# Editing a minibinder against a nucleotidyltransferase

The target was a nucleotidyltransferase family protein from Alphaproteobacteria.

Target sequence: MKQTLDVINQMEADGVIGRYAIAGAVAAYNYIAPAVTSDLDILVSFDQPAGSQKTALISLEPVYSYLKSKGYDQHRKEGVVIGGWPVQFLPVANPLDVEALAQAEDVEIEVNRGQVPVKTRVLRPEHLVANALRVGRPQDLIRIAQFLQEDAVDIPTLCALLDRHDLKDSWLMFCRRTGITNPCGLDRTS

Starting binder: MNYPYSIPFHIKRENGSLLFLYIFGNSLEDILEAMKEVREIYNLDDEEFEKMIERFREFEKEN

A model of the two together, with the target as the first chain:
């Protein structure tokens, strides 16, 4: 993982990508018991036109060209293999992503004993849960349940975030499907 | 600045290269129009563009 993160950090420093943070399963394993995963997902800001345009286009060509110039031209699972990891560059696309990236936690990843730790950023548990809920795949929903079981998420923060980003109905459905008592039920009016 | 719709497209070109794009839009109709512009910009052939259309149809059914 060190080689992978060193390359990504250099991409940020060189301005090939904007601010980034680790998302998905790898980010989750900073907070909960790890399981086998094969992909590294990163949430990435790119320069985008502001304003009233009906559409925007982001090409990953500058990313792929930079990586190719460094000898990374193998593609797997819609990602580029860097240091043995398929890396997927996921652009910020909505207000949840904007908030998640802005509030991401600075961390140091230990690699080998006696080596300098690698500095990076990971999304916070509450945003990882919200992203997993929005995606809604079975494996994402299982990870949400693990966050709850391990008490790895701040419930008041999560509940406010779900309300702010219009995810309360999705959250209720998740609780019903899994049999989990809705921890956000304190703000119910009837 | 914030678009409600975001569709990733990945297209294997005839020369073996990969074209990977995100199109953001205020509506699915706007994204469809942008796909036609992308076709002209990158000179996509019929097979390449049909893959974009298939991805768009999959997204449309989910939403």
């Amino acid at each position: 993982m060190k080689q992978t993160l060193d390359v990504i950090n250099q991409m940020e420093a060189d301005g090939v990508i904007g601010r980034y943070a680790i998302a998905g399963a790898v980010a989750a394993y900073n907070y909960i018991a790890p399981a086998v995963t094969s992909d590294l997902d990163i949430l990435v800001s790119f320069d985008q036109p502001a304003g009233s345009q009906k559409t925007a286009l982001i090409s990953l060509e500058p990313v792929y060209s930079y990586l190719k110039s460094k000898g990374y031209d193998q593609h797997r699972k819609e990602g580029v293999v860097i240091g043995g990891w398929p890396v997927q560059f996921l652009p910020v696309a909505n207000p949840l992503d904007v908030e998640a990236l802005a509030q991401a936690e600075d961390v140091e990843i230990e690699v080998n004993r006696g080596q300098v730790p690698v500095k990076t950023r990971v999304l916070r548990p509450e945003h990882l849960v919200a992203n997993a809920l929005r995606v809604g795949r079975p494996q994402d929903l299982i990870r949400i349940a693990q966050f709850l079981q391990e008490d790895a998420v701040d419930i008041p923060t999560l509940c406010a975030l779900l309300d702010r980003h219009d995810l309360k109905d999705s959250w209720l459905m998740f609780c019903r499907r899994t049999g989990i008592t809705n921890p956000c039920g304190l703000d119910r009016t009837s | 600045m914030n678009y409600p719709y975001s569709i990733p497209f990945h297209i294997k070109r005839e020369n073996g290269s990969l074209l990977f794009l995100y199109i953001f839009g205020n509506s699915l109709e706007d994204i469809l129009e942008a796909m036609k512009e992308v076709r002209e910009i990158y000179n996509l052939d019929d097979e390449e563009f049909e893959k974009m259309i298939e991805r768009f149809r999959e997204f449309e059914k989910e939403n």

Every structure and binding outcome here was computed, not measured.

## Candidate 1

Once Phe24Leu + Ile41Met was made, the predicted interaction was greatly strengthened over the starting binder, and this candidate became the template for further edits. Leu24 gave up target Pro91 but kept Ala56, Ile58 and Ala93, while Met41 newly reached target Leu57. Either nonpolar side chain may have improved the fit. Binder Tyr3 also gained a backbone hydrogen bond with target Ala93.

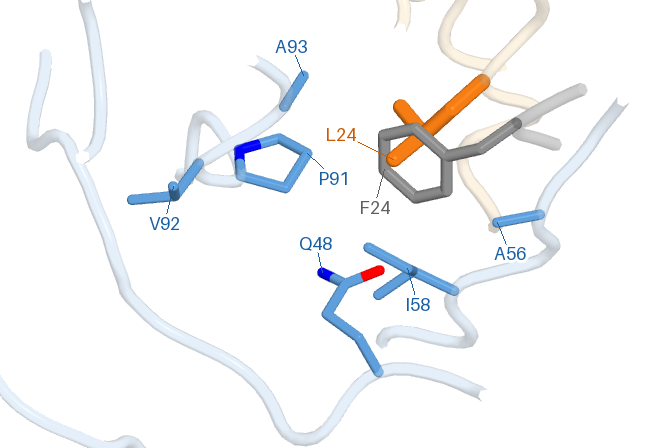
Phe24Leu, with the old side chain gray, the new orange, and target residues including Ile58 and Ala93 blue. Each close-up shows one of several predicted models, with close polar atoms joined by dashes; the description keeps to bonds found in a majority of the models.

## Candidate 2

For Asn2Ile + Ala34Leu, the direction of predicted binding was steeply downward. Ile2 added target Asn94 and Leu34 stayed against target Thr55, but binder Tyr3 lost its hydrogen bond to target Gln53, and binder Tyr22 left target Phe89. The new side chains may have displaced their neighbors.

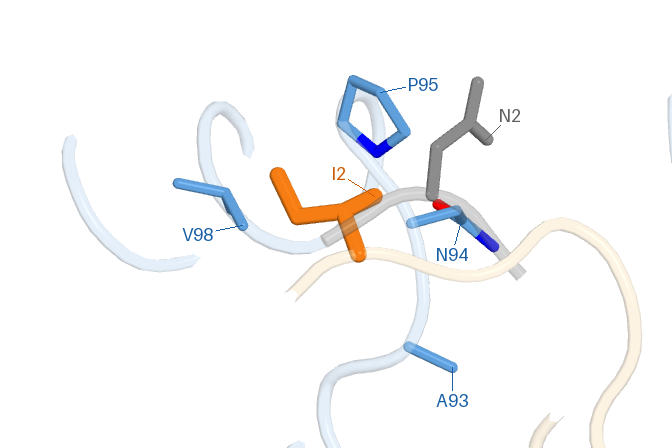
Asn2Ile beside target Asn94 and Pro95.

## Candidate 3

If you made Tyr3Phe + His10Arg + Leu21Ile + Ile53Met, modeled binding went down. Phe3, lacking a hydroxyl, lost the hydrogen bond to target Gln53. That may have outweighed Arg10's new bonds to the backbone of target Lys77 and Glu78, and Ile21's contact with target Leu57 and Ser59. Met53 lay outside the interface.

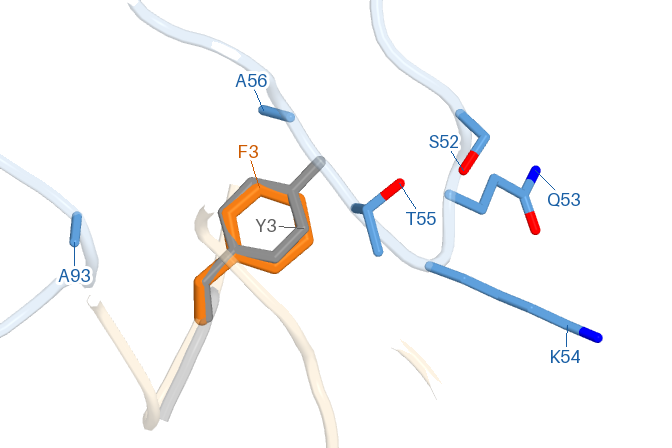
Tyr3Phe near target Gln53 and Ala93.

## Candidate 4

As I read it, Leu24Val + Ile31Gln was a large loss for predicted binding. Val24 kept leucine's partners, and Gln31, like isoleucine, only grazed target Thr55, so local contacts explained little. Farther off, binder Leu18 and Tyr22 lost target His75 and Phe89, respectively.

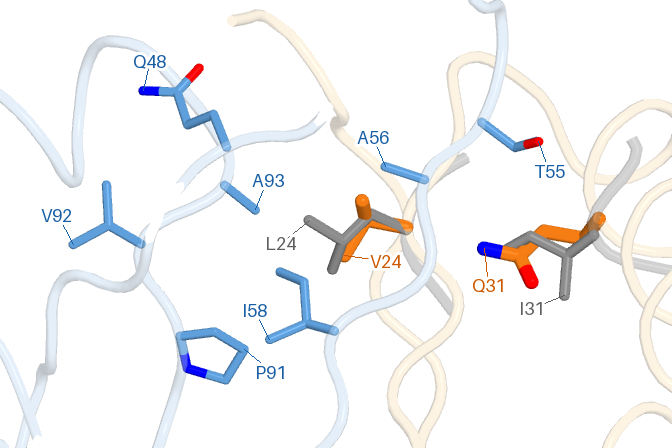
Leu24Val + Ile31Gln with target Thr55, Ile58 and Ala93.

## Candidate 5

With Ser6Val + Arg55Leu in place, the modeled interaction was strengthened, and both edits entered the template. Val6 rested against target Pro91, which serine had only brushed, plausibly because valine suits that nonpolar ring. Leu55 gave up arginine's salt bridge to target Glu78.

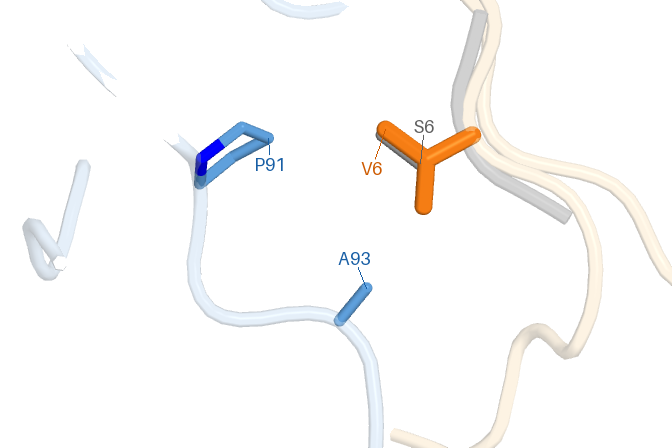
Ser6Val beside target Pro91 and Ala93.

## Candidate 6

For Met1Pro + Leu18Ile, predicted binding showed no real movement, and the template stood. Pro1 kept target Ala93 and traded Val92 for Val98, while Ile18 retained target His75. These looked like even nonpolar exchanges.

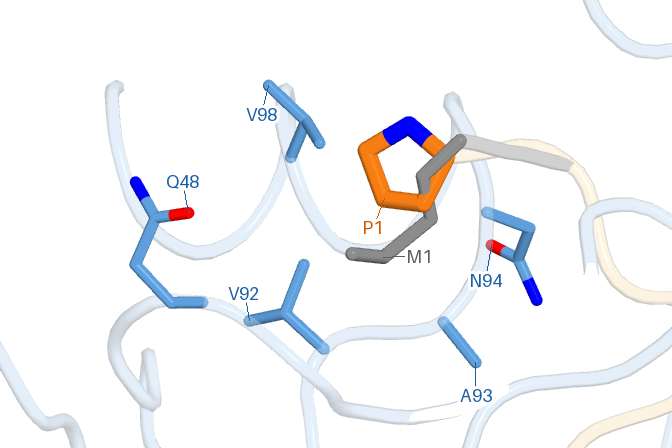
Met1Pro near target Val92, Ala93 and Val98.

## Candidate 7

If you made Gly25Ala + Leu55Arg, computed binding stayed about level. Ala25, like glycine, only skimmed target Lys54 and Thr55, and the restored Arg55 found no lasting partner. This suggested that Val6 had supplied the gain in candidate 5.

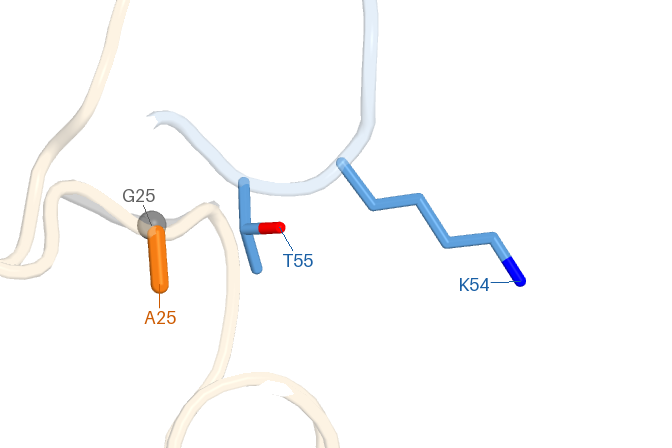
Gly25Ala beside target Lys54 and Thr55.

## Candidate 8

To my eye, His10Glu + Glu14Ser was a non-event for predicted binding. Binder position 10 exchanged contact with target Lys77 for a hydrogen bond to the backbone of target Glu78, apparently of similar worth. Binder position 14 remained off the interface.

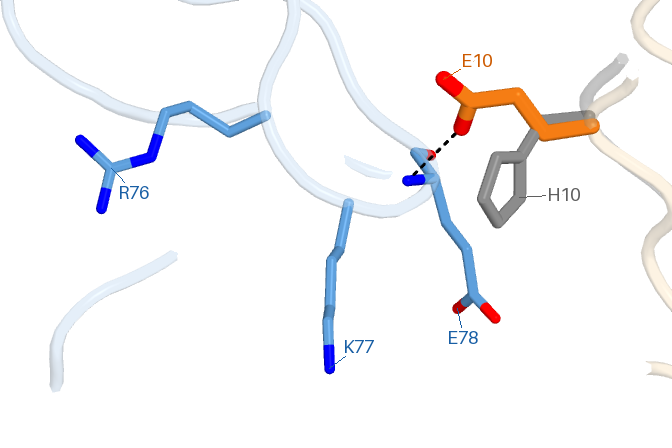
His10Glu near target Lys77 and Glu78.

## Candidate 9

Once Leu18Ile + Leu21Ile was made, the predicted interaction remained much as in the template. Ile18 left target His75, while Ile21 kept target Leu57 and added Ser59. These shifts in branching may have offset each other or mattered little.

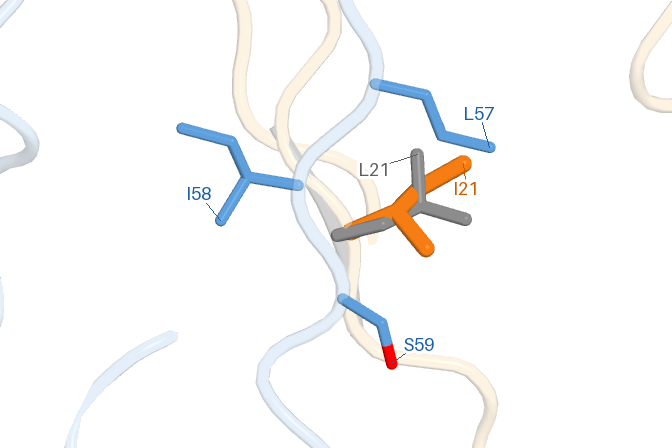
Leu21Ile beside target Leu57 and Ser59.

## Candidate 10

For Asn2Tyr + Tyr3Thr, the binding prediction pointed sharply downward. Tyr2 added target Asn94, but Thr3 lost the aromatic ring's contacts with target Thr55 and Ala56, though it still hydrogen-bonded to Ala93. Binder Asn26 also lost its backbone bond with target Lys54. Threonine was probably too short to span this site.

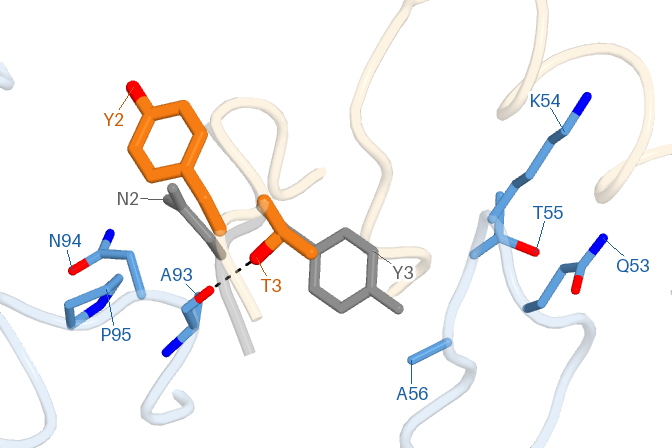
Asn2Tyr + Tyr3Thr among target Thr55, Ala56, Ala93 and Pro95.

## Candidate 11

If you made Met1Pro + His10Glu + Phe20Ser + Leu21Val, predicted binding went up, and all four edits joined the template. Ser20 kept the backbone bond with target Leu60 and contact with Tyr64, but shed phenylalanine's packing against Leu60 and Glu78. Val21 added target Ser59, Pro1 reached target Val98, and Glu10 left target Lys77. Since Pro1 and Glu10 had appeared in neutral candidates, the smaller strand residues were likelier contributors, though neither was tested alone.

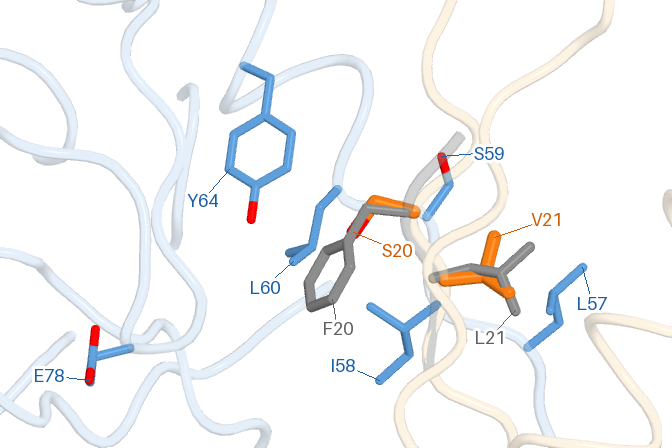
Phe20Ser + Leu21Val along target Leu57, Ser59, Leu60 and Tyr64.

## Candidate 12

The way I saw it, Asn2His + Val21Phe + Leu24Phe + Asp30Gln was a heavy loss for modeled binding. The complex could not be placed reliably, so its contacts were unknown. Aromatic rings may have crowded the strand where Val21 and Leu24 had met target Leu57 and Ile58.

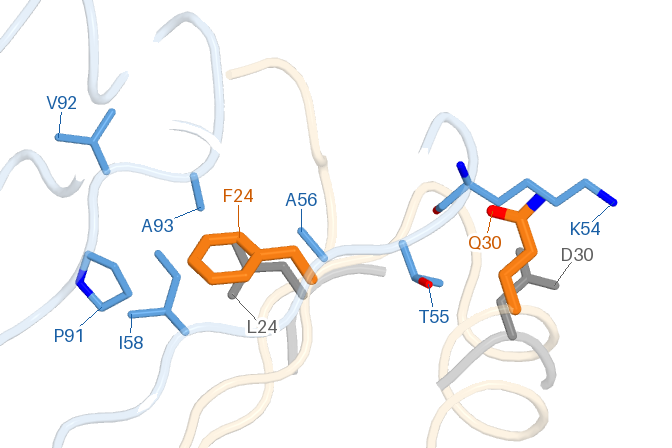
Leu24Phe + Asp30Gln with target Lys54, Ile58 and Ala93.

## Candidate 13

Once Glu10Met + Tyr22Thr was made, the predicted interaction was severely undermined. Met10 gained target Tyr64 and Glu78. Thr22 kept target Pro91 and the backbone bond with Ile58, but lost Leu60 and Phe89, including a hydrogen bond to the latter's backbone. Tyrosine's long ring and hydroxyl probably suited that hydrophobic patch better.

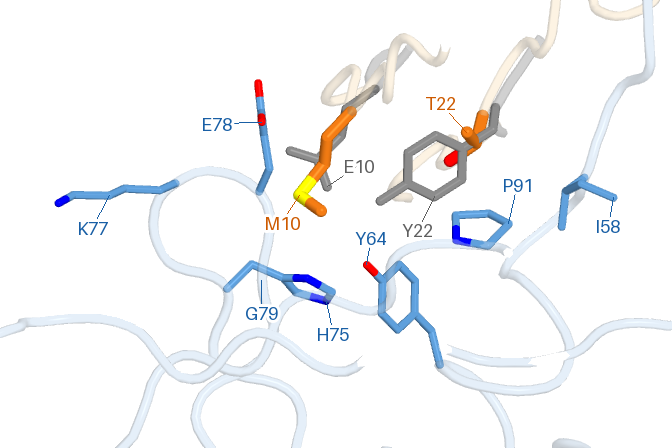
Glu10Met + Tyr22Thr with target Ile58, Tyr64, Glu78 and Pro91.

## Candidate 14

For Ala34Asp + Glu62Arg, computed binding headed far downward. The binder adopted a different pose: Asp34 formed a salt bridge with target Lys77, and position 62, previously uninvolved, took alanine's place against target Thr55. A charge at 34 may have been incompatible with the original close fit.

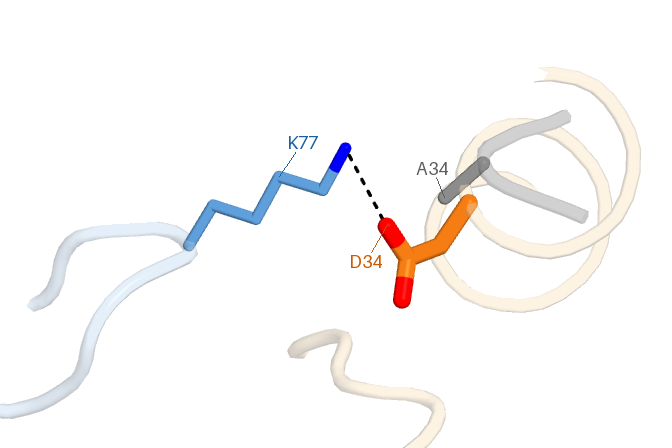
Ala34Asp near target Lys77, with the old binder overlaid on the new pose.

## Candidate 15

If you made Leu24Tyr + Asp30Pro, predicted binding fell sharply. Tyr24 hydrogen-bonded to the backbone of target Val92 but left Ala93, and binder Pro1 and Asn2 lost target Ala93, Val98 and Pro95. Pro30 still touched target Lys54. The ring may have dislodged the binder's N-terminus, or proline may have strained its helix.

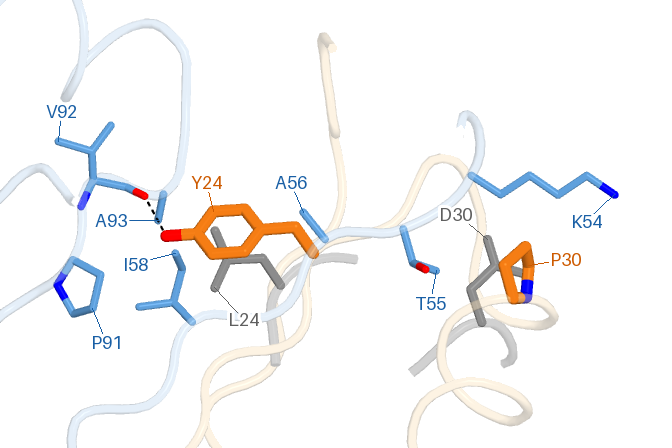
Leu24Tyr + Asp30Pro near target Lys54, Val92 and Ala93.

## Candidate 16

I read Pro1Leu + Ser20Phe as a loss for predicted binding. Leu1 traded target Val98 for Val92, and Phe20 again lay against target Leu60 and Glu78. The added contact did not explain the decline, which was consistent with candidate 11 in favoring Ser20, Pro1 or their combination.

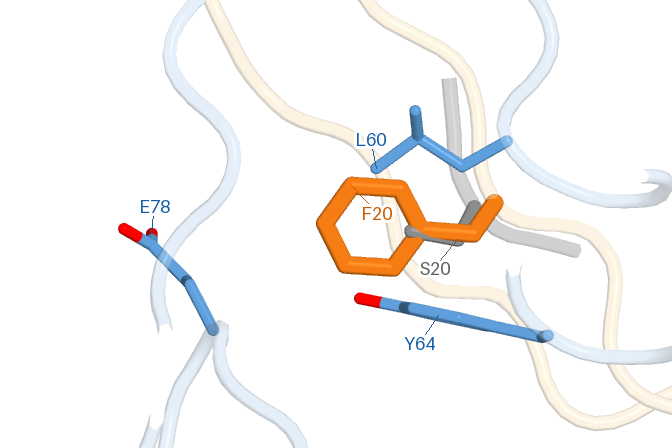
Ser20Phe beside target Leu60, Tyr64 and Glu78.

## Candidate 17

With Tyr3Ile + Ala34Ser in place, the modeled interaction was greatly weakened. Ser34 added a hydrogen bond to target Thr55, but Ile3 lost tyrosine's hold on target Gln53, Thr55, Ala56 and Ala93. Binder Pro1 and Asn2 lost their partners too, suggesting that Tyr3 had anchored the loop.

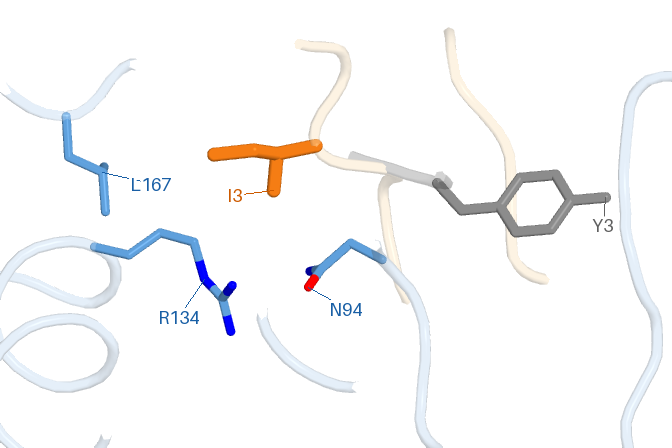
Tyr3Ile near target Asn94 and Arg134, with the old binder overlaid on the new pose.

## Candidate 18

For Glu10Val + Ile23Val, the direction of predicted binding was downward. Val10 gained target Glu78, while Val23, like isoleucine, made only glancing contact with target Ala56 and Leu57. The contacts offered no clear cause.

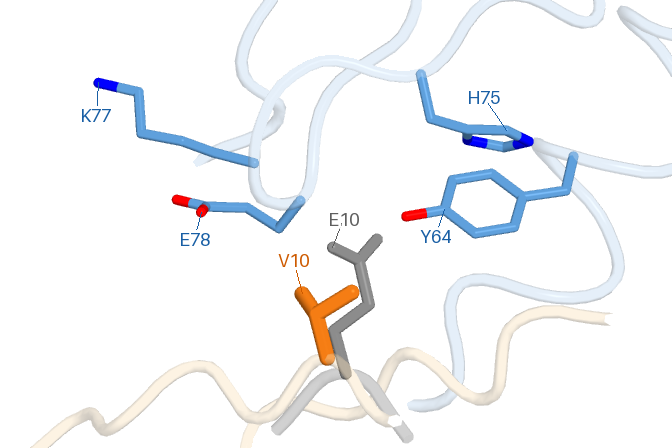
Glu10Val near target Tyr64 and Glu78.

## What the predictions favored

Candidate 11 was the best overall, with far stronger predicted binding than the start. It carried Met1Pro + Ser6Val + His10Glu + Phe20Ser + Leu21Val + Phe24Leu + Ile41Met + Arg55Leu.

Final binder: PNYPYVIPFEIKRENGSLLSVYILGNSLEDILEAMKEVREMYNLDDEEFEKMIELFREFEKEN

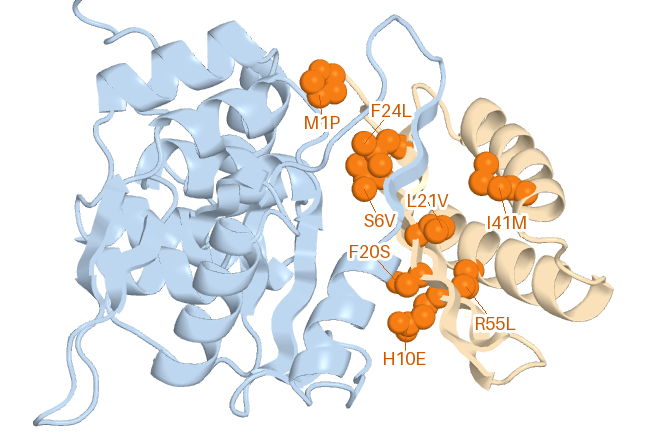
The final complex, with the target pale blue, the binder pale orange and side chains changed from the start as orange spheres.

The predictions favored a binder strand and adjoining loop whose residues 20, 22, 24 and 26 paired, backbone to backbone, with target Leu60, Ile58, Ala56 and Lys54. Because edits always came in groups, side-chain preferences remained inferences.

Tyrosine was favored at binder position 3, bridging target Gln53 and Ala93, and at 22, reaching target Leu60 and Phe89. Modest nonpolar residues suited the surroundings: Val6 against target Pro91, Leu24 against target Ile58, Ala34 against target Thr55, and Val21, Val38 and Met41 around target Leu57. Serine sufficed at binder position 20.

The predictions disfavored candidates that replaced either tyrosine or Asn2, exchanged Leu24 for valine or an aromatic ring, altered Asp30, or put a larger or more polar residue in place of Ala34, even when new contacts appeared.